The starting design is a 116-residue nanobody that lies across strands and a helix of a bacterial BrnT family toxin.

Target sequence: MEIEWDNAKRTTTLEQRGLDFADVALIDWDVALTIEDSRNSYGETRFVTLAPIHNRLCVIAWCYRGDNLRVISLRKANKREQLLYGKS

Starting nanobody: EVQLVESGGGLVQPGRSLTLSCAASGFTFSSAINGWYRQAPGKQRELVAAIAGSQTRYADSVKGRFTISRDNAKNSIYLQMNSLRPEDTALYYCAALDLREEELYWGQGTQVTVSS

Modelled complex:
């Protein structure tokens, strides 16, 4: 499974948040917690994943594009999300 | 209004089993990350187990003894606690996290006491 993204959005996220969509490839999915975001406003099924990247807990919004994972957004987890995930 | 209501706590002897239940109203568990947490007197609240879809996480201290599960039809999560030890004594909390809204909800807790 390959990872894709919108290049303009990758650039914006890296500049504004210091997070690179390409680093989603580093996720160990065995320790990830994923929910389906079934809100109809998107027109496609989206997923939200809580997982560490570079020892920092992140929240990744993504969807399937064929066999690929398309990254939609990437942010740091807040304190409440860190508490729920726990220490690994 | 979101409510999480825990039940199933009590006093049990070491080595015995308990099942905790958590029912939600005003909130749908199937679209959230759910979990069980515990807090012993004088200690910080700690993760016991979490579930999202088919993915689970467990604290090292409970692996092999505790099992988290979710029943979407009943909008409930459960914690099966086997081979209970005195160090499992704590107030156990149900929690639900909505990642999109960034809202974390807690129940009031149910006491589990393991003592001979």
């Amino acid at each position: 499974m390959e990872i894709e993204w919108d290049n303009a959005k990758r650039t914006t996220t890296l500049e504004q948040r210091g997070l690179d969509f390409a680093d989603v490839a580093l996720i160990d999915w065995d320790v990830a917690l994923t929910i389906e975001d079934s809100r109809n406003s998107y027109g496609e099924t989206r997923f939200v994943t809580l997982a560490p990247i570079h020892n920092r807990l992140c929240v990744i919004a993504w969807c399937y594009r064929g066999d690929n994972l398309r990254v939609i957004s990437l942010r740091k987890a807040n304190k409440r999300e860190q508490l729920l995930y726990g220490k690994s | 209004e979101v409510q999480l209501v825990e039940s199933g706590g009590g006093l049990v002897q070491p080595g015995r089993s308990l099942t905790l239940s958590c029912a939600a109203s005003g909130f749908t568990f199937s679209s959230a990350i759910n979990g069980w947490y515990r807090q012993a007197p004088g200690k910080q609240r700690e993760l016991v187990a979490a579930i999202a879809g088919s993915q689970t996480r467990y604290a090292d201290s409970v692996k092999g003894r505790f099992t988290i599960s979710r029943d979407n039809a009943k909008n409930s999560i459960y914690l099966q606690m086997n081979s209970l030890r005195p160090e499992d004594t704590a107030l156990y909390y149900c929690a639900a996290l909505d990642l999109r809204e960034e809202e974390l909800y807690w129940g009031q807790g149910t006491q589990v006491t393991v003592s001979s």

All structures and binding effects here are computed, so experiments might tell a different story. Residues are numbered sequentially along each chain, not by an antibody scheme.

Binder I33 (CDR1), L97 and L99 (CDR3) cover a hydrophobic patch that includes target L33, I35, V48, L50 and L84. In CDR2, binder A52, Q55 and R57 surround target L33, with Q55 and R57 hydrogen bonding to nearby backbone. The charged CDR3 residues R100, E101 and E102 pair with target D37, R39 and R75, respectively. Binder Y37, L47, L104 and W106 meet the target's stretch from R80 to G86. Each variant adds binder mutations to the best design so far.

How does the starting design respond to R57F and L99N?

Prediction: The variant ranks far lower, and no reliable pose emerges. Binder R57 had hydrogen bonded to target Y85, which a phenylalanine side chain cannot do. Binder L99 had nestled against target I35, V48 and L50, probably poor company for polar asparagine. Either mutation could be responsible.

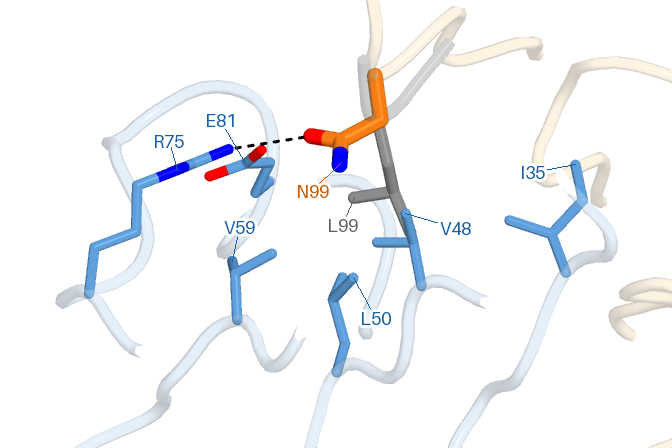
L99N beside target I35, V48 and L50, with the old side chain gray, the new one orange and target residues blue. In every panel, a dashed line is a polar contact in that particular model; the text goes by what most predictions agree on, which may be fewer bonds.

What happens with R57L and R100K?

Prediction: The rank is about the same, and the starting design stays. Binder L57 gives up the hydrogen bonds to target Y85 but rests against V31, L33 and Y85, which may compensate. Binder K100 still touches target D37, without the salt bridge.

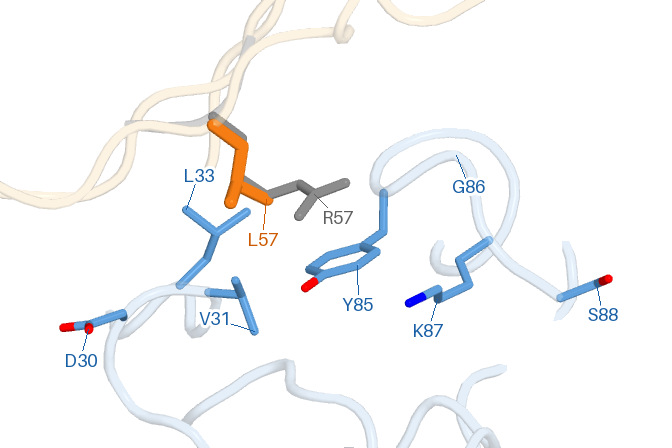
R57L near target V31, L33 and Y85.

How do Q55S and R57K fare together?

Prediction: Modelled binding is essentially unchanged, and neither mutation is kept. Binder S55 and K57 both let go of target L33 but still hydrogen bond to the backbone of T34 and Y85, respectively. Those links may be enough here.

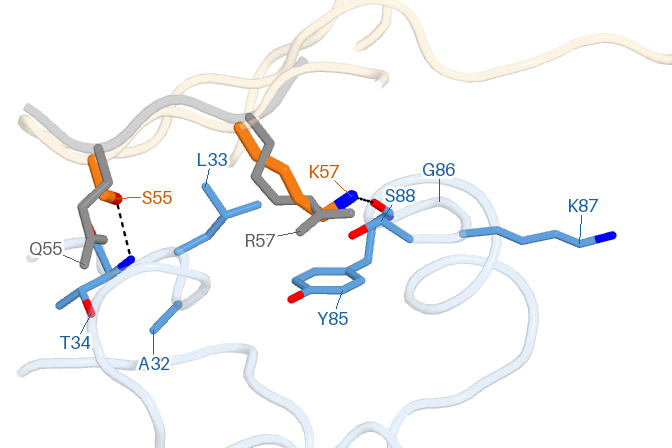
Q55S and R57K with target A32, L33, T34 and Y85.

What follows from S31P and L104I?

Prediction: This variant ranks about level with the start and is set aside. Binder residue 31 only grazes the target before and after. Binder I104 keeps target R80 but loses L84, which suggests that this position need not reach the leucine.

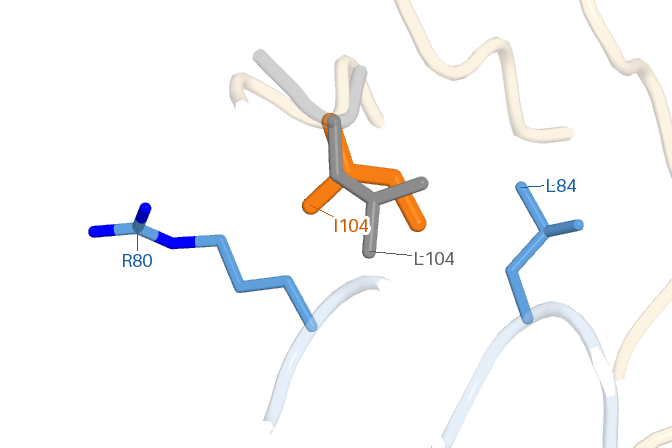
L104I beside target R80 and L84.

What is the effect of I33Y with A52Y?

Prediction: The pair is predicted to impair binding severely, leaving no dependable pose. Binder I33 had fitted against target L33, L50 and L84, and A52 against target L33 and T34. Aromatic rings may be too large for one or both spaces.

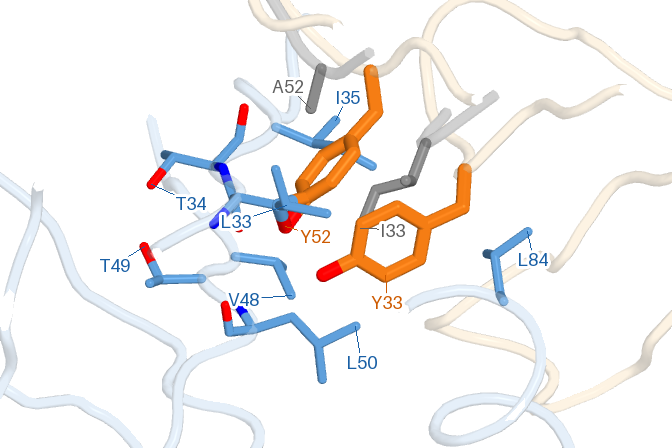
I33Y and A52Y among target L33, T34, L50 and L84.

And if I33Y is paired with A52W?

Prediction: It too ranks far lower and cannot be placed with confidence. Tryptophan puts even more bulk where alanine met target L33 and T34, so crowding is again plausible. Because both variants carry I33Y, the cost of a ring at binder position 52 alone is unknown.

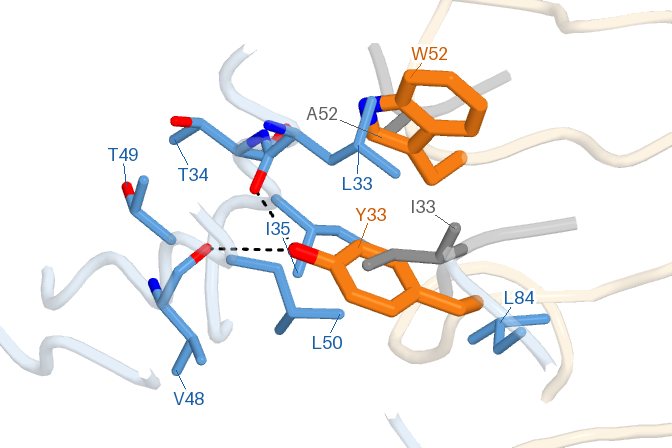
I33Y and A52W among target L33, T34, L50 and L84.

Where does a variant with R57M and L99W rank?

Prediction: It ranks lower, with an uncertain pose. Methionine cannot reproduce arginine's hydrogen bonds to target Y85, but leucine was tolerated without them. That casts suspicion on binder W99, which may not fit leucine's place among target I35, V48 and L50.

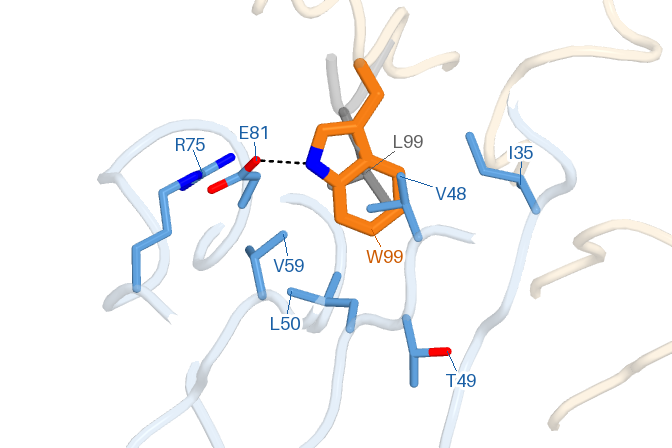
L99W near target I35, V48, L50 and E81.

What do D98Q and E102D do?

Prediction: They are predicted to improve binding, making this the best design so far. The shorter binder D102 moves its salt bridge from target R75 to R80 and keeps a hydrogen bond to N78, although it nears the like-charged E81. Binder L97 also gains contact with target R80. Residue 98 of the binder has no lasting contact in either form, so a closer fit to the helix is a plausible cause, though an indirect effect of Q98 remains possible.

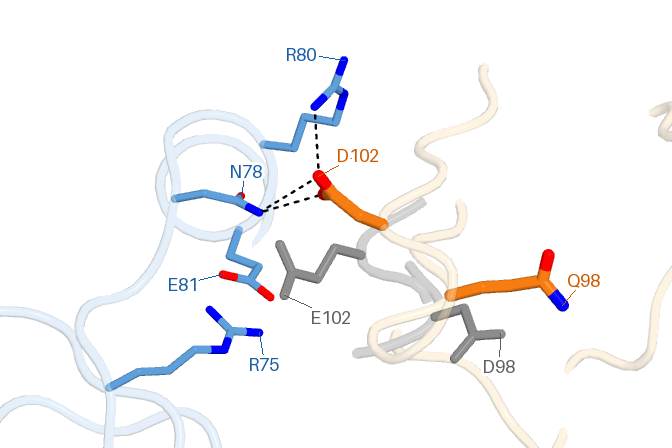
E102D and D98Q with target R75, N78, R80 and E81.

How does this design respond to S31Y and L99V?

Prediction: The variant ranks higher, and both mutations are carried forward. Where serine only brushed target I35, binder Y31 lies against D37 and R39. Binder V99 keeps target I35 while releasing V48 and E81. Meanwhile binder I33 gains target I35, binder E101 forms a salt bridge with target R39, and binder D102 is no longer close to target E81. The ring's broad surface and the better charge arrangement may both contribute.

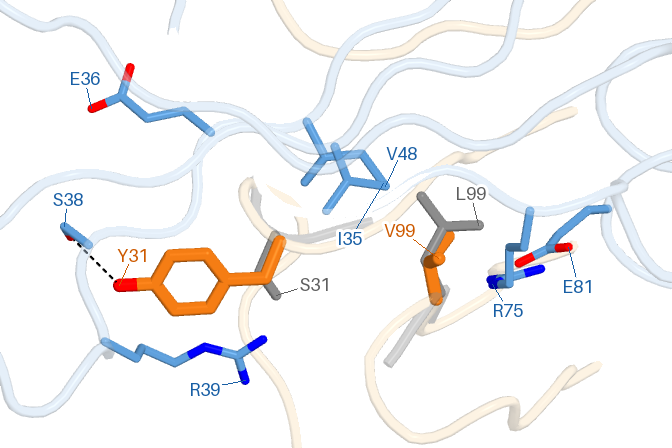
L99V and S31Y with target I35, R39, V48 and E81.

What comes of adding N34K and A52N?

Prediction: Binding is expected to weaken. Binder N52 touches target T34 in place of L33, and binder K34 loses a faint contact with target L84. That leucine also loses binder L97, though it gains L104. A disturbed fit around the target's leucines may explain the drop.

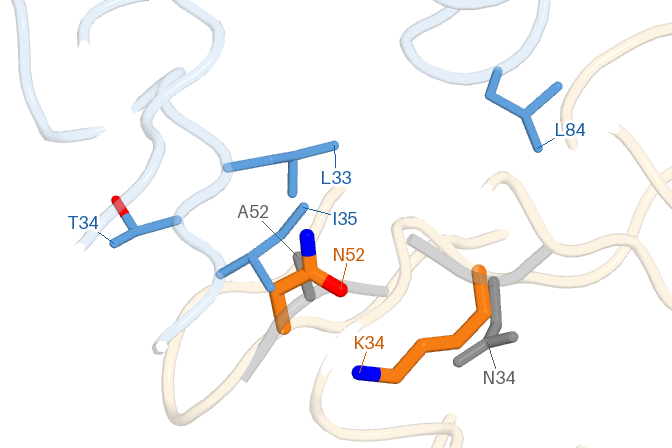
A52N and N34K with target L33, T34 and L84.

How do G35R and A52P compare with the best design so far?

Prediction: They rank far lower, and the complex has no convincing arrangement. Arginine may find no room where binder G35 skimmed target L84, while proline could distort the CDR2 backbone beside target L33.

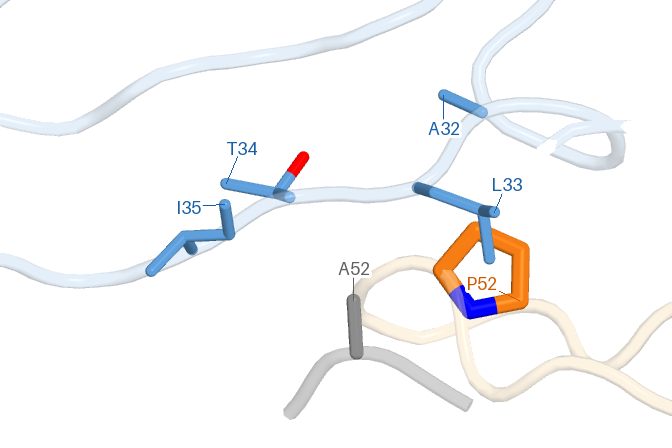
A52P, laid onto the earlier design's pose, near target A32, L33, T34 and I35.

What about Q55N with R100A?

Prediction: These mutations are predicted to impair binding. Binder N55 retains a hydrogen bond to the backbone of target T34 but loses glutamine's others, and binder A100 forfeits the salt bridge to target D37. Similar losses were tolerated in separate earlier variants, so the contacts do not fully explain this result.

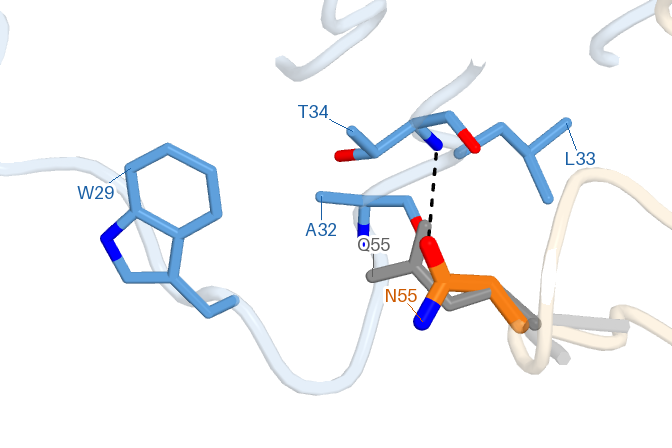
Q55N beside target A32, L33 and T34.

What happens with S30L and Y31R?

Prediction: The rank hardly moves, and the mutations are not adopted. Binder L30 makes no stable contact, while R31 trades tyrosine's contacts with target D37 and R39 for a hydrogen bond to S38. Binder R100 and E101 lose their salt bridges, and D102 settles against target R80. Gains and losses may roughly cancel.

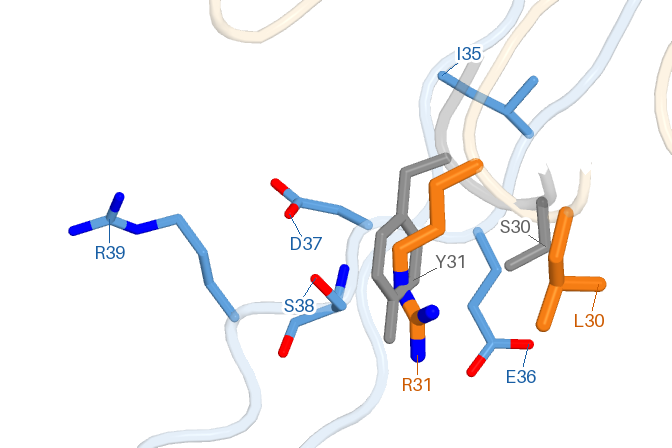
Y31R and S30L along target I35 to R39.

How do S30T and A32I fare?

Prediction: The variant ranks far lower. Binder S30 and A32 only grazed target I35, and neither replacement holds a contact. Binder Y31 even gains a hydrogen bond to target D37, so the interface does not explain the fall. The added branched side chains might strain CDR1 itself.

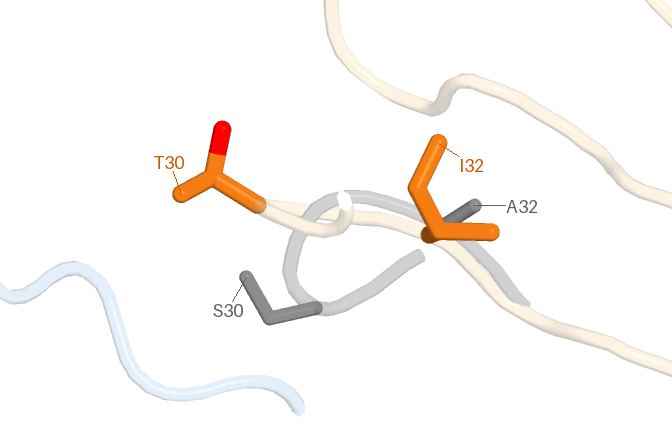
S30T and A32I, with the old binder laid onto the new pose and no target residue close enough to draw.

What is the effect of Y31R with G53T?

Prediction: The combination is predicted to impair binding. Binder T53 gains hydrogen bonds to the backbone of target T34 and E36, but R31 scarcely reaches the target. Binder L97 also loses target R80, and binder R100 leaves target R39. Since Y31R was tolerated alongside S30L, threonine may be shifting the fit at the expense of other contacts.

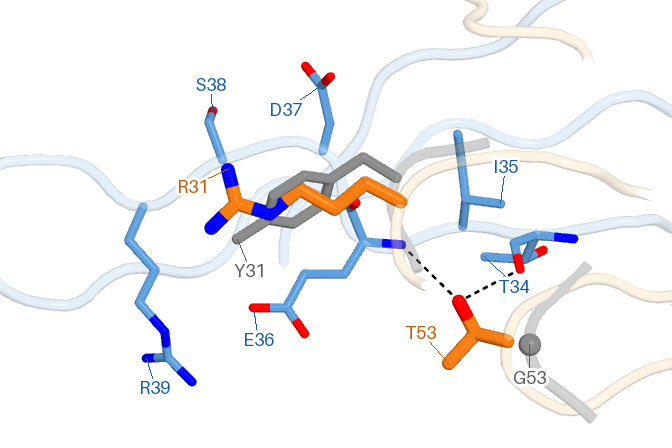
Y31R and G53T along target T34 to R39.

Where do G35A and L97F leave the design?

Prediction: It ranks lower. Binder F97 meets target R80, E81 and L84 just as leucine did, and A35 still only skims that L84. However, binder Y37 no longer rests against it, suggesting that the extra bulk nudges the helix away from the framework.

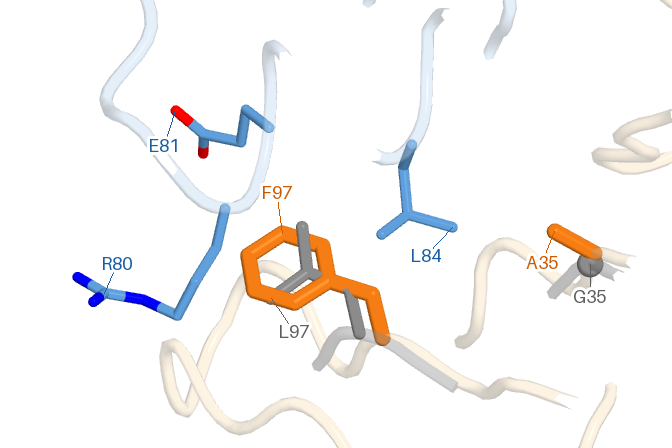
L97F and G35A beside target R80, E81 and L84.

What follows from Y31Q and Q55F?

Prediction: Computed binding falls sharply. Binder F55 touches target L33 and T34 but loses the hydrogen bonds to A32 and T34. Binder Q31 exchanges tyrosine's contacts for a hydrogen bond to target S38, as arginine did in a tolerated variant. The likelier cause is therefore a nonpolar ring facing backbone that needs a polar partner.

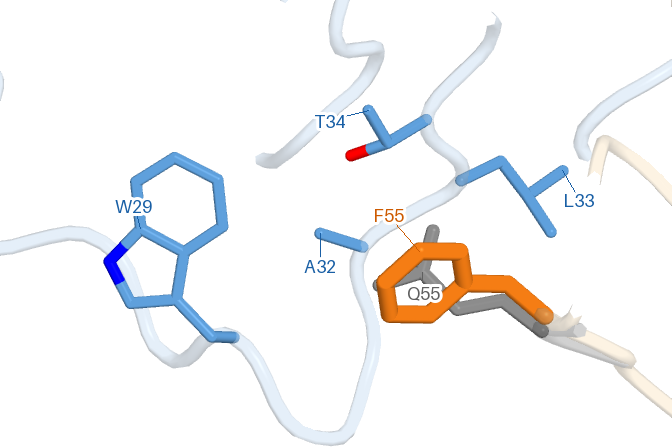
Q55F near target W29, A32, L33 and T34.

What do N34L and Q55D do?

Prediction: The pair is predicted to improve binding and is kept. Binder D55 preserves contact with target L33 and a hydrogen bond to the backbone of T34, though it loses glutamine's other bonds. Binder L34 only brushes target L84, as asparagine did, and binder D102 lies more snugly against target R80. These changes do not clearly explain the gain or show which mutation supplies it.

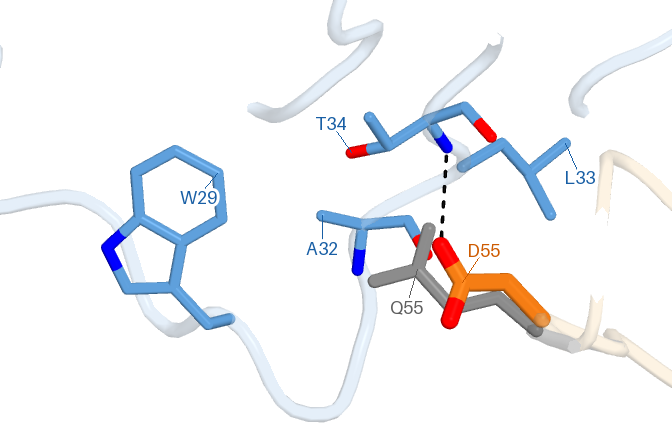
Q55D near target W29, A32, L33 and T34.

How does the design respond to I33V and E101R?

Prediction: The variant ranks lower and is dropped. The smaller binder V33 keeps target L84 but no longer reaches L50. Reversing the charge at binder position 101 removes the salt bridge to target R39, and binder D102 loses its close fit to target R80. Both mutations could carry a cost.

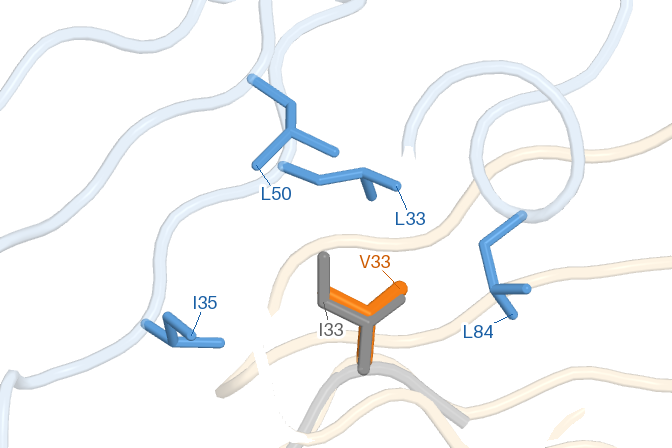
I33V among target L33, I35, L50 and L84.

The best design overall carries S31Y, N34L, Q55D, D98Q, L99V and E102D. It ranks far higher than the start, and its interface is predicted with confidence.

Final nanobody: EVQLVESGGGLVQPGRSLTLSCAASGFTFSYAILGWYRQAPGKQRELVAAIAGSDTRYADSVKGRFTISRDNAKNSIYLQMNSLRPEDTALYYCAALQVREDELYWGQGTQVTVSS

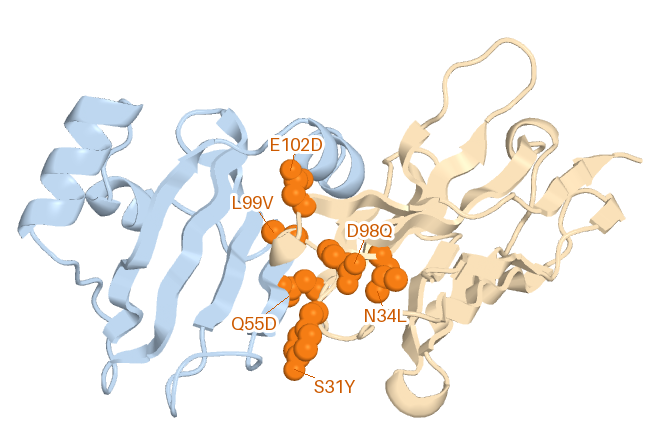
The whole final complex, with the target pale blue, the binder pale orange and side chains that differ from the start as orange spheres.

Against this target, the predictions favor a core of moderately sized aliphatic side chains: binder I33 on target L50 and L84, V99 on I35, L97 along the helix from R80 to L84, and a small A52 beside L33. Next to that core, they favor a polar residue at binder position 55, such as aspartate, that hydrogen bonds to the backbone of target T34. Binder Y37 and R57 also bond to target backbone, though position 57 accepts leucine or lysine against target Y85.

At the edges, the favored design sets binder Y31 against target D37 and R39 and pairs binder D102 with target R80. Binder R100 and E101 complement target D37 and R39, although their salt bridges can be lost without a drop in rank.

Because the mutations came in pairs, preferences at single positions remain inferences. With that limit, the predictions argue against large side chains at binder positions 32, 35 and 52, aromatic rings at 33, 55, 97 and 99, a polar residue at 99, and trimming I33 while reversing the charge of E101.